A small patch of loops and strands, offering polar side chains and exposed backbone but little hydrophobic surface, poses a chemical problem: a binder must replace the water on those groups while finding enough to pack against. The patch here belonged to a DUF1805 domain-containing protein from Bacillota, and the binder was a nanobody. All structures and changes in binding below were computed, and none was measured.

Target sequence: MVINVQNIELKKGSVLGIEIDYPKTKFLSITVSNIGYVMCGILDVKILDALHLERRIIAAKIPGASNLMDLLSLQITEVTETAAKIGIKVGMTGEEAINGMLDAKIPK

Starting nanobody: DVQLQESGGGLVQAGGSLRLSCAASGSSSKFYFMGWWRQAPGKEREFVARIYSDGTTDLADSVKGRFTISIDSAENTLALQMNRLKPEDTAVYYCFAVNDDQYWGQGTQVTVSS

Backbone model:
Amino acid sequence: MVINVQNIELKKGSVLGIEIDYPKTKFLSITVSNIGYVMCGILDVKILDALHLERRIIAAKIPGASNLMDLLSLQITEVTETAAKIGIKVGMTGEEAINGMLDAKIPK
Amino acid sequence: DVQLQESGGGLVQAGGSLRLSCAASGSSSKFYFMGWWRQAPGKEREFVARIYSDGTTDLADSVKGRFTISIDSAENTLALQMNRLKPEDTAVYYCFAVNDDQYWGQGTQVTVSS
């Protein structure tokens, strides 16, 4: 099992990428510290909104990613309600969503 | 496994029209959305248009009012109608389709001469 953690330098700031190799599954996420994250296709956005809405989680799901760069370039298919409120939308790339998180104030 | 094939590209004079098509073959998966991106030489790729499974659409500001995206359910094909073409629309146009995976075509060249 391989675990890779790397800083990703973007124009608007540094973010943290996490890659974990499970049997027949690769876990991929990019997090903006204290704000939110984008995650590979195993993320269940509906559960975050249904059971944890009070936490105001900012998250987006990006299926089909094989590596951390794919999370930046591929398109979002689901967003949490709080992510939508700060302008993160289905169809955006992961990089667009990350930049939106870096620009936005965190709702409480 | 899904394969996307674009067609309809070519050379057209400014002010003219083209219609691009994208046929999906392979497994009979439903897609959350489909659409078009384009890439001009030496430039980053850019979003053009997207259509969602509920029929709503998004278009890039640069093409609003000129381009229309649709799905032809009789032929199960994605179409992009491009009107009032400008030299700035010259690019390779890529079809995409997204479900639990993301698929891209090989691209079709559109060239708009002044």

Numbering runs sequentially along each chain, not by an antibody scheme. Each mutant was compared with the baseline, the best design up to that point, and all swaps were in the nanobody.

## Mutant 1

The swaps p.Phe33Glu/p.Arg50Gly/p.Asp100Gly reached all three CDRs. Phe33 had packed against target Gln75, Val90 and Gly91, Arg50 had hydrogen-bonded to the Gly91 backbone, and Asp100 had grazed Pro63 and Gly64. The mutant was predicted to bind far worse and could not be placed reliably. Stripping two large side chains from around Gly91 may have been responsible.

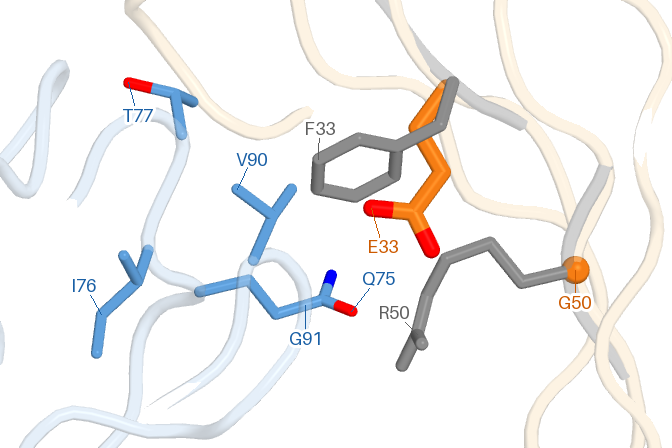
Swaps p.Phe33Glu/p.Arg50Gly on the baseline pose near target Gln75, Val90 and Gly91, with old side chains gray, new ones orange and target residues blue. In every panel, a dashed line is a polar contact in that particular model; some don't hold up in repeat predictions, and the text doesn't count them.

## Mutant 2

In p.Tyr52Phe/p.Asn99Met, CDR2 gave up a tyrosine hydrogen-bonded to the target's Val90 backbone, and CDR3 an asparagine that brushed Pro63 and Thr77. Binding was predicted to be severely impaired, with no dependable pose. Phenylalanine lacks the hydroxyl for that bond, though Met99 could also have been at fault.

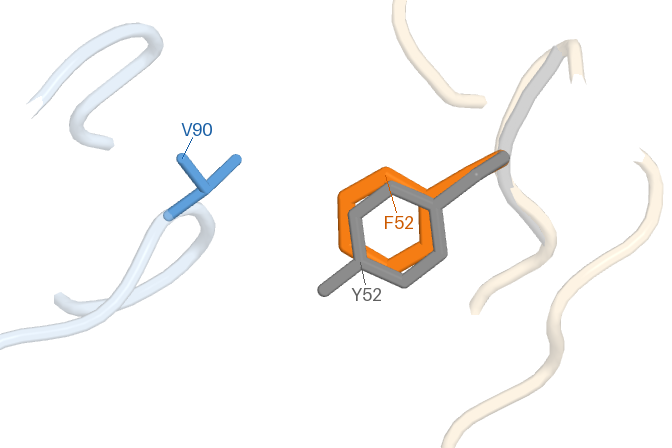
Swap p.Tyr52Phe on the baseline pose, beside target Val90.

## Mutant 3

Next, p.Arg50Leu/p.Phe96Gln/p.Asp101Asn replaced the arginine bonded to target Gly91, a CDR3 ring resting on Gln75, and an aspartate skimming Pro63 and Gly64. A much weaker binder was expected. Its position was uncertain, perhaps because two contacts were disturbed at once.

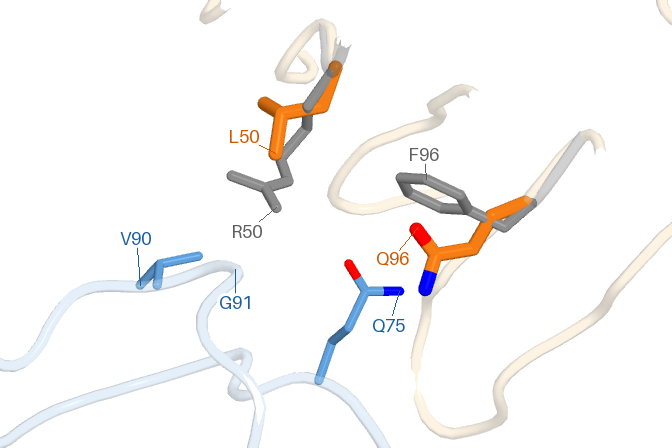
Swaps p.Arg50Leu/p.Phe96Gln on the baseline pose, with target Gln75, Val90 and Gly91.

## Mutant 4

With p.Arg50Tyr/p.Val98Thr, the arginine at target Gly91 became aromatic, and a CDR3 valine lightly touching Gln75 and Thr77 became polar. The pair was computed to be highly unfavorable, and no clear arrangement emerged. Tyrosine may have been unable to reproduce arginine's flexible reach to the backbone.

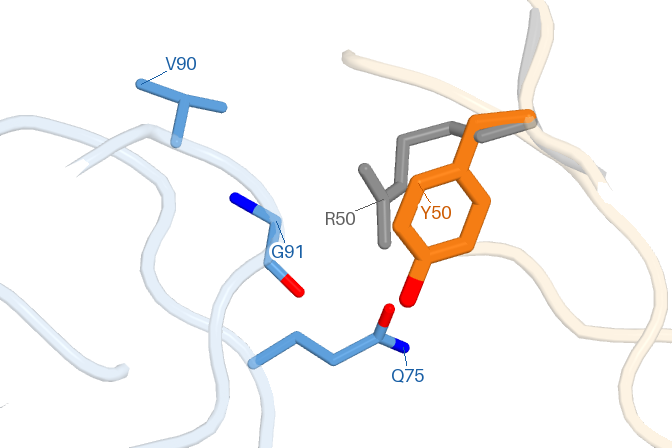
Swap p.Arg50Tyr on the baseline pose, near target Gln75, Val90 and Gly91.

## Mutant 5

The combination p.Tyr52Ser/p.Phe96Thr/p.Val98Ile shrank the aromatics contacting target Val90 and Gln75 and enlarged the valine near Thr77. It was predicted to bind much worse, leaving the docking unresolved. Serine and threonine were plausibly too short to stand in for the rings.

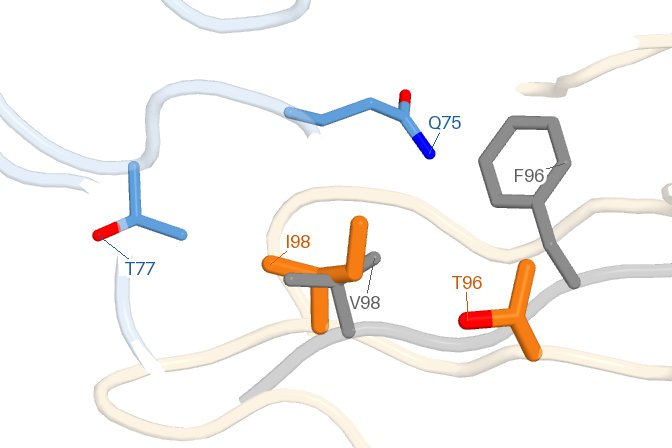
Swaps p.Phe96Thr/p.Val98Ile with target Gln75 and Thr77.

## Mutant 6

Before p.Tyr32His/p.Phe96Tyr/p.Asp101Asn, Tyr32 in CDR1 had leaned on target Thr77, Phe96 on Gln75, and Asp101 faintly on Pro63 and Gly64. These fairly conservative swaps were predicted to impair binding. With no trustworthy pose, the cause stayed open.

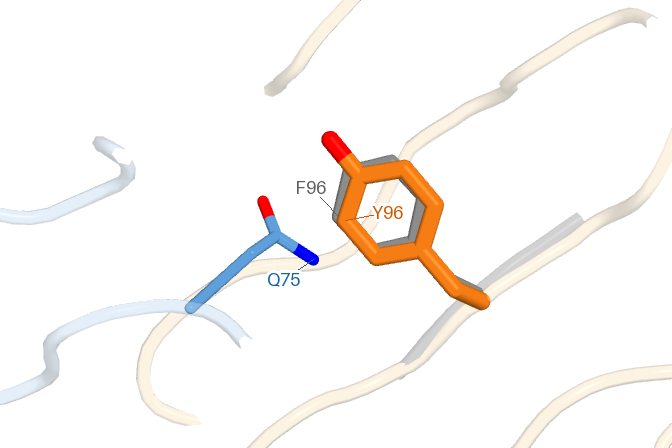
Swap p.Phe96Tyr beside target Gln75.

## Mutant 7

The single swap p.Asn99Lys put a positive charge where asparagine had only just reached target Pro63 and Thr77. It was computed to be strongly unfavorable, and the complex became ill-defined. Such slight contacts did not explain the effect.

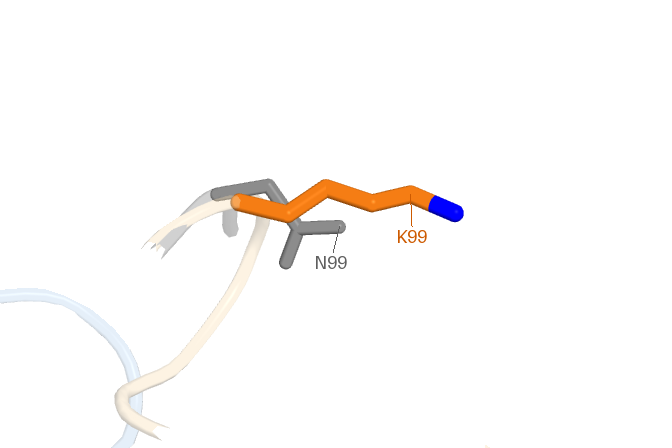
Swap p.Asn99Lys on the baseline pose, with no target residue close enough to draw.

## Mutant 8

In p.Tyr32Ile/p.Phe33Asn/p.Gln102Ser, both CDR1 rings, lying over target Thr77 and Val90 respectively, were exchanged. So was Gln102 in CDR3, which had hydrogen-bonded to the backbone of Pro63 and Gln75 and packed against Leu74 and Gln75. This mutant was expected to be a far weaker binder and found no convincing placement. Serine probably could not span glutamine's bonds, but the CDR1 losses may have mattered too.

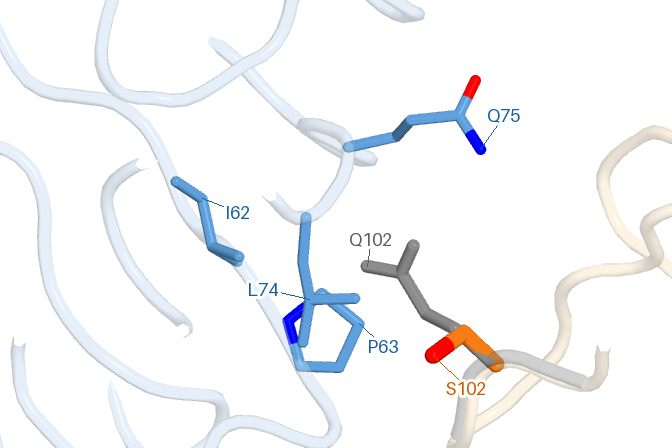
Swap p.Gln102Ser on the baseline pose, with target Pro63, Leu74 and Gln75.

## Mutant 9

The swaps p.Tyr32Glu/p.Phe33Pro/p.Asp100Asn again removed the rings covering target Thr77 and Val90, and neutralized the aspartate near Pro63. Binding was predicted to be far worse, with no settled pose. Besides the lost packing, proline might have distorted CDR1.

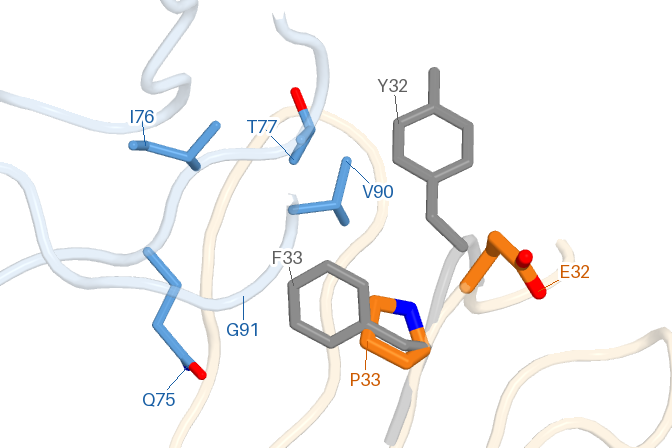
Swaps p.Tyr32Glu/p.Phe33Pro on the baseline pose, facing target Gln75, Thr77, Val90 and Gly91.

## Mutant 10

The pair p.Tyr52His/p.Asp101Asn altered the tyrosine bonded to the target's Val90 backbone and the aspartate at the fringe of Pro63 and Gly64. It was predicted to improve binding and became the baseline. His52 merely grazed Val90, and Asn101 grazed Gly64. The tyrosine's hydrogen bond was evidently dispensable here, but the contacts neither explained the gain nor singled out one swap.

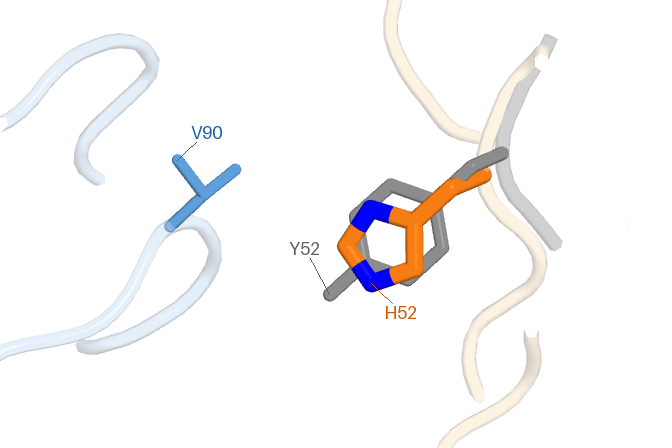
Swap p.Tyr52His next to target Val90.

## Mutant 11

On the new baseline, p.Arg50Ile removed the side chain that packed against target Gly91 and bonded to its backbone. The mutant was predicted to bind far worse and lacked a credible pose. Isoleucine cannot donate a side-chain hydrogen bond, which this docking arrangement apparently needed.

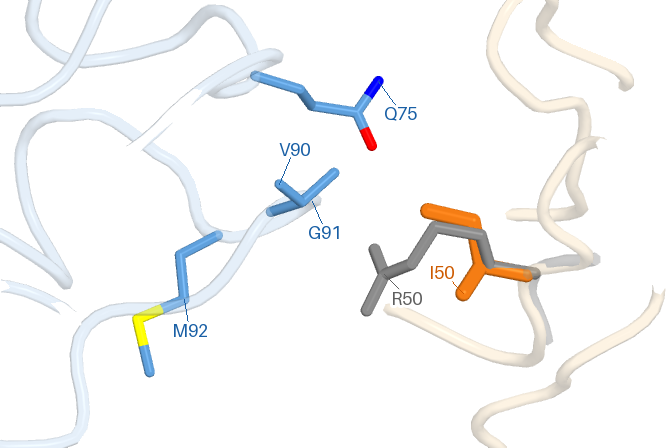
Swap p.Arg50Ile on the baseline pose, near target Val90, Gly91 and Met92.

## Mutant 12

In p.Arg50Ile/p.Asn99Lys, the same swap opposite target Gly91 was joined by one at the asparagine bordering Pro63 and Thr77. This was computed to be very unfavorable, again without a defined complex. Lysine seemingly did not make up for the missing arginine.

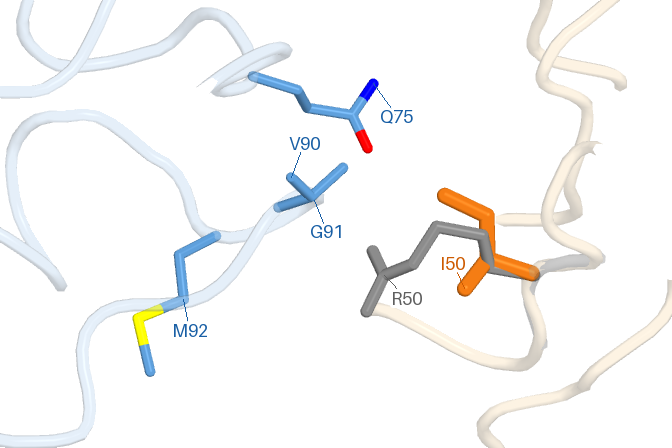
Swap p.Arg50Ile from the double mutant on the baseline pose, with target Gln75, Val90 and Gly91.

## Mutant 13

Ahead of p.Phe33Val/p.Phe96Tyr/p.Val98Ile, Phe33 had covered target Gln75, Thr77, Val90 and Gly91, Phe96 had rested on Gln75, and Val98 had brushed Gln75 and Thr77. A weaker binder was expected.

The nanobody shifted. Val33 retained only Val90, Tyr96 hydrogen-bonded to Gln75, Ile98 packed against Gln75, Thr77 and Val90, and Arg50 gained a salt bridge to target Glu96. However, Tyr32 left Thr77 for Val90, and backbone bonds from Arg45 to target Ser73 and from Gln102 to Pro63 disappeared. Those losses may have outweighed the gains.

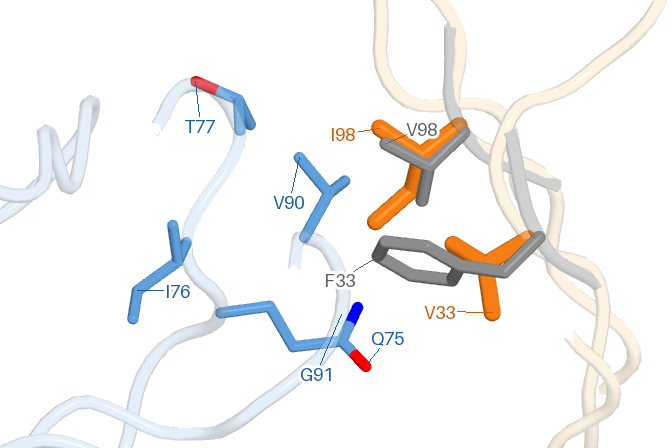
Swaps p.Phe33Val/p.Val98Ile with target Gln75, Thr77 and Val90, the old binder laid onto the new pose.

## Mutant 14

By itself, p.Gln102Thr shortened the residue bonded to the backbone of target Pro63 and Gln75. It was predicted to impair binding greatly, and no reliable pose remained. Like serine, threonine is polar but probably lacked the length and the amide needed to bridge both loops.

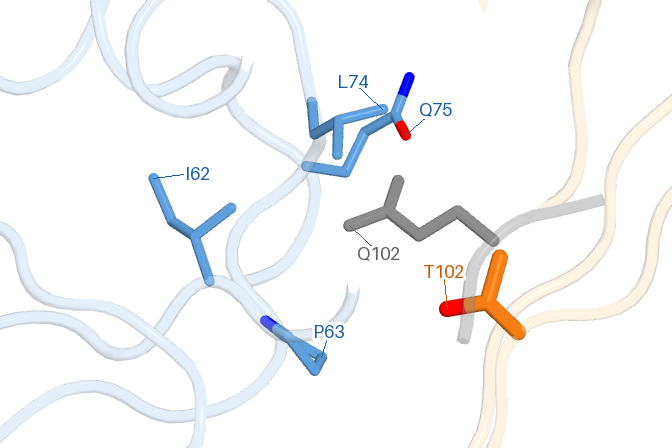
Swap p.Gln102Thr among target Ile62, Pro63, Leu74 and Gln75.

## Mutant 15

The swap p.Val98Leu added one carbon to a residue in marginal contact with target Gln75 and Thr77. The mutant was predicted to bind much worse and could not be positioned with confidence. Crowding or a change in CDR3 shape was possible, though the contacts showed neither.

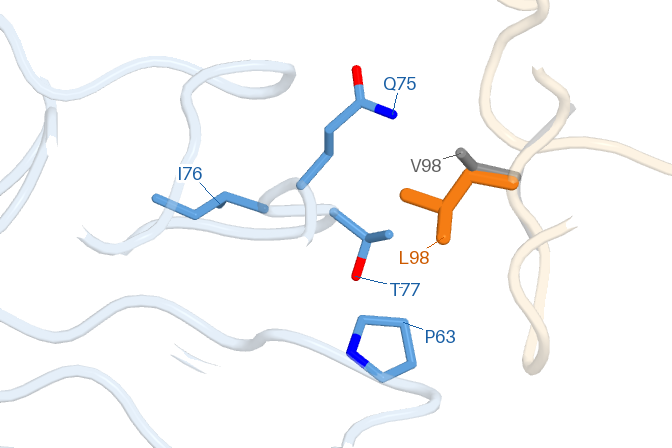
Swap p.Val98Leu on the baseline pose, with target Pro63, Gln75 and Thr77.

## Mutant 16

With p.Phe96Asp, the ring against target Gln75 gave way to a short acid. A far weaker binder was expected, and its docking was unclear. Losing a broad packing surface while burying a charge was the likely cost.

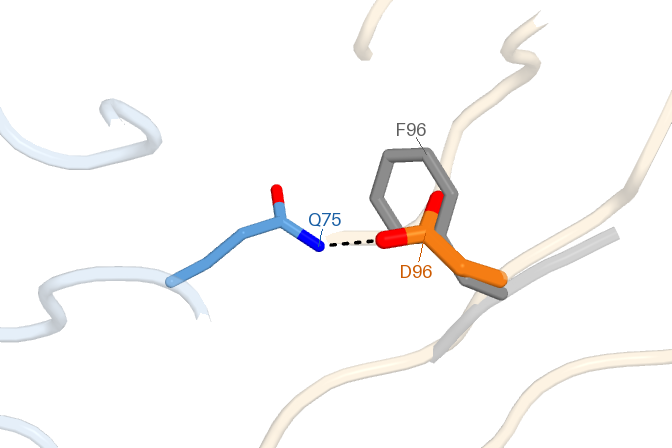
Swap p.Phe96Asp opposite target Gln75.

## Mutant 17

The swaps p.Phe33Ser/p.Arg50Ile/p.Asn99Lys replaced the ring spanning target Gln75, Thr77, Val90 and Gly91, the arginine bonded to Gly91, and the asparagine near Pro63. This mutant was predicted to bind better and was carried forward.

In a shifted pose, Ile50 packed against Thr77, while Ser33 and Lys99 made no lasting contact. Framework residues Trp37 and Phe47 settled onto target Gly91 and Val90, and Glu44 approached the like-charged target Glu96. Tyr32 lost Thr77, Trp37 lost Thr93, and Arg45 lost Ser73. Only Ser33 distinguished this mutant from mutant 12, so removing the bulky ring probably allowed an arrangement in which isoleucine was useful.

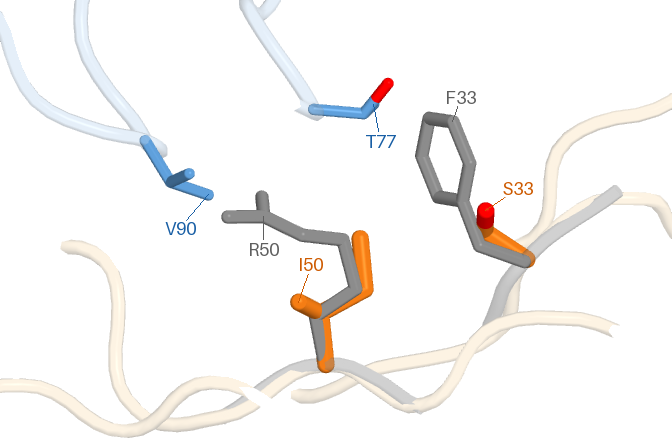
Swaps p.Phe33Ser/p.Arg50Ile with target Thr77 and Val90, the old binder laid onto the new pose.

## Mutant 18

Next, p.Tyr32Ser trimmed a CDR1 ring that no longer touched the target consistently. The swap was computed to be favorable and joined the baseline. Ser32 made no regular contact either, leaving the gain unexplained by the interface.

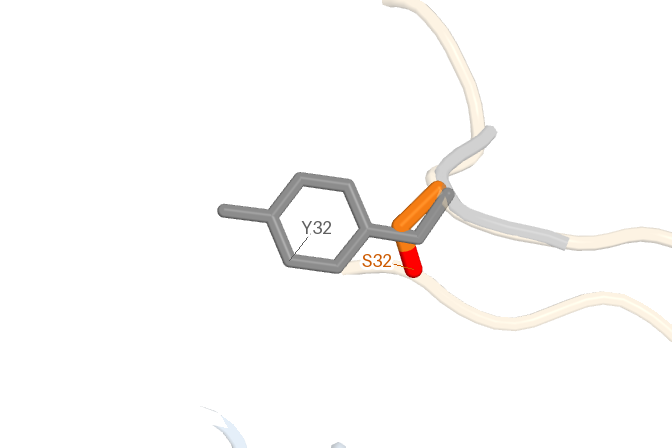
Swap p.Tyr32Ser, with no target residue near enough to draw.

## Mutant 19

The swap p.Phe96Tyr added a hydroxyl to the ring now packed against target Gln75 and Thr77. It was predicted to bind worse. Tyr96 kept only Thr77, and the nanobody's Trp37 lost its hydrogen bond to Gln75, suggesting that the hydroxyl disturbed the fit around that glutamine.

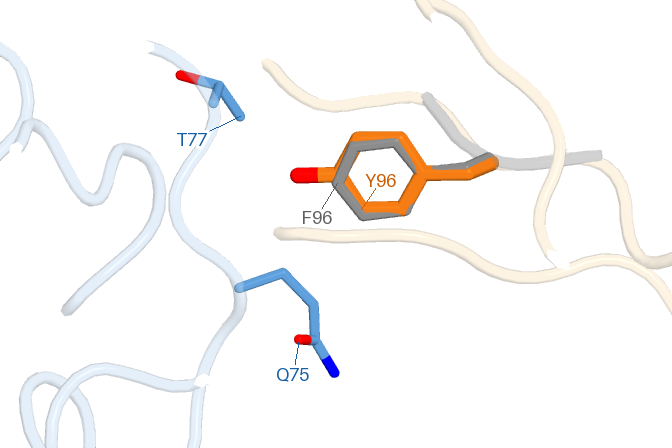
Swap p.Phe96Tyr beside target Gln75 and Thr77.

## The resulting design

The best design was mutant 18, carrying p.Tyr32Ser/p.Phe33Ser/p.Arg50Ile/p.Tyr52His/p.Asn99Lys/p.Asp101Asn. It was predicted to bind far better than the starting nanobody, with a confidently modelled interface.

Final nanobody: DVQLQESGGGLVQAGGSLRLSCAASGSSSKFSSMGWWRQAPGKEREFVAIIHSDGTTDLADSVKGRFTISIDSAENTLALQMNRLKPEDTAVYYCFAVKDNQYWGQGTQVTVSS

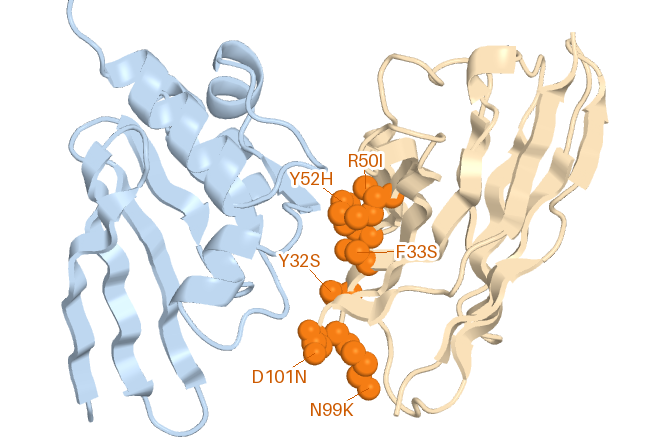
The whole final complex, with the target pale blue, the nanobody pale orange and side chains differing from the start as orange spheres.

The predictions favored enclosing target Gln75 with the nanobody's Trp37, Phe96, Trp104 and Gln102, the last supplying a long amide for the Pro63 and Gln75 backbone. Aromatic Trp37 and Phe47 covered target Gly91, with Phe47 also on Val90. Hydrophobic Ile50 and the His52 ring met Thr77, compact Val98 met Pro63, and acidic Asp54 and polar Thr56 engaged target Lys46, although many of these residues were never varied alone.

Small serines were favored at nanobody positions 32 and 33 in the final pose. The predictions argued against shortening Gln102, enlarging Val98 to leucine, adding a hydroxyl or charge at position 96, and replacing Arg50 while Phe33 remained.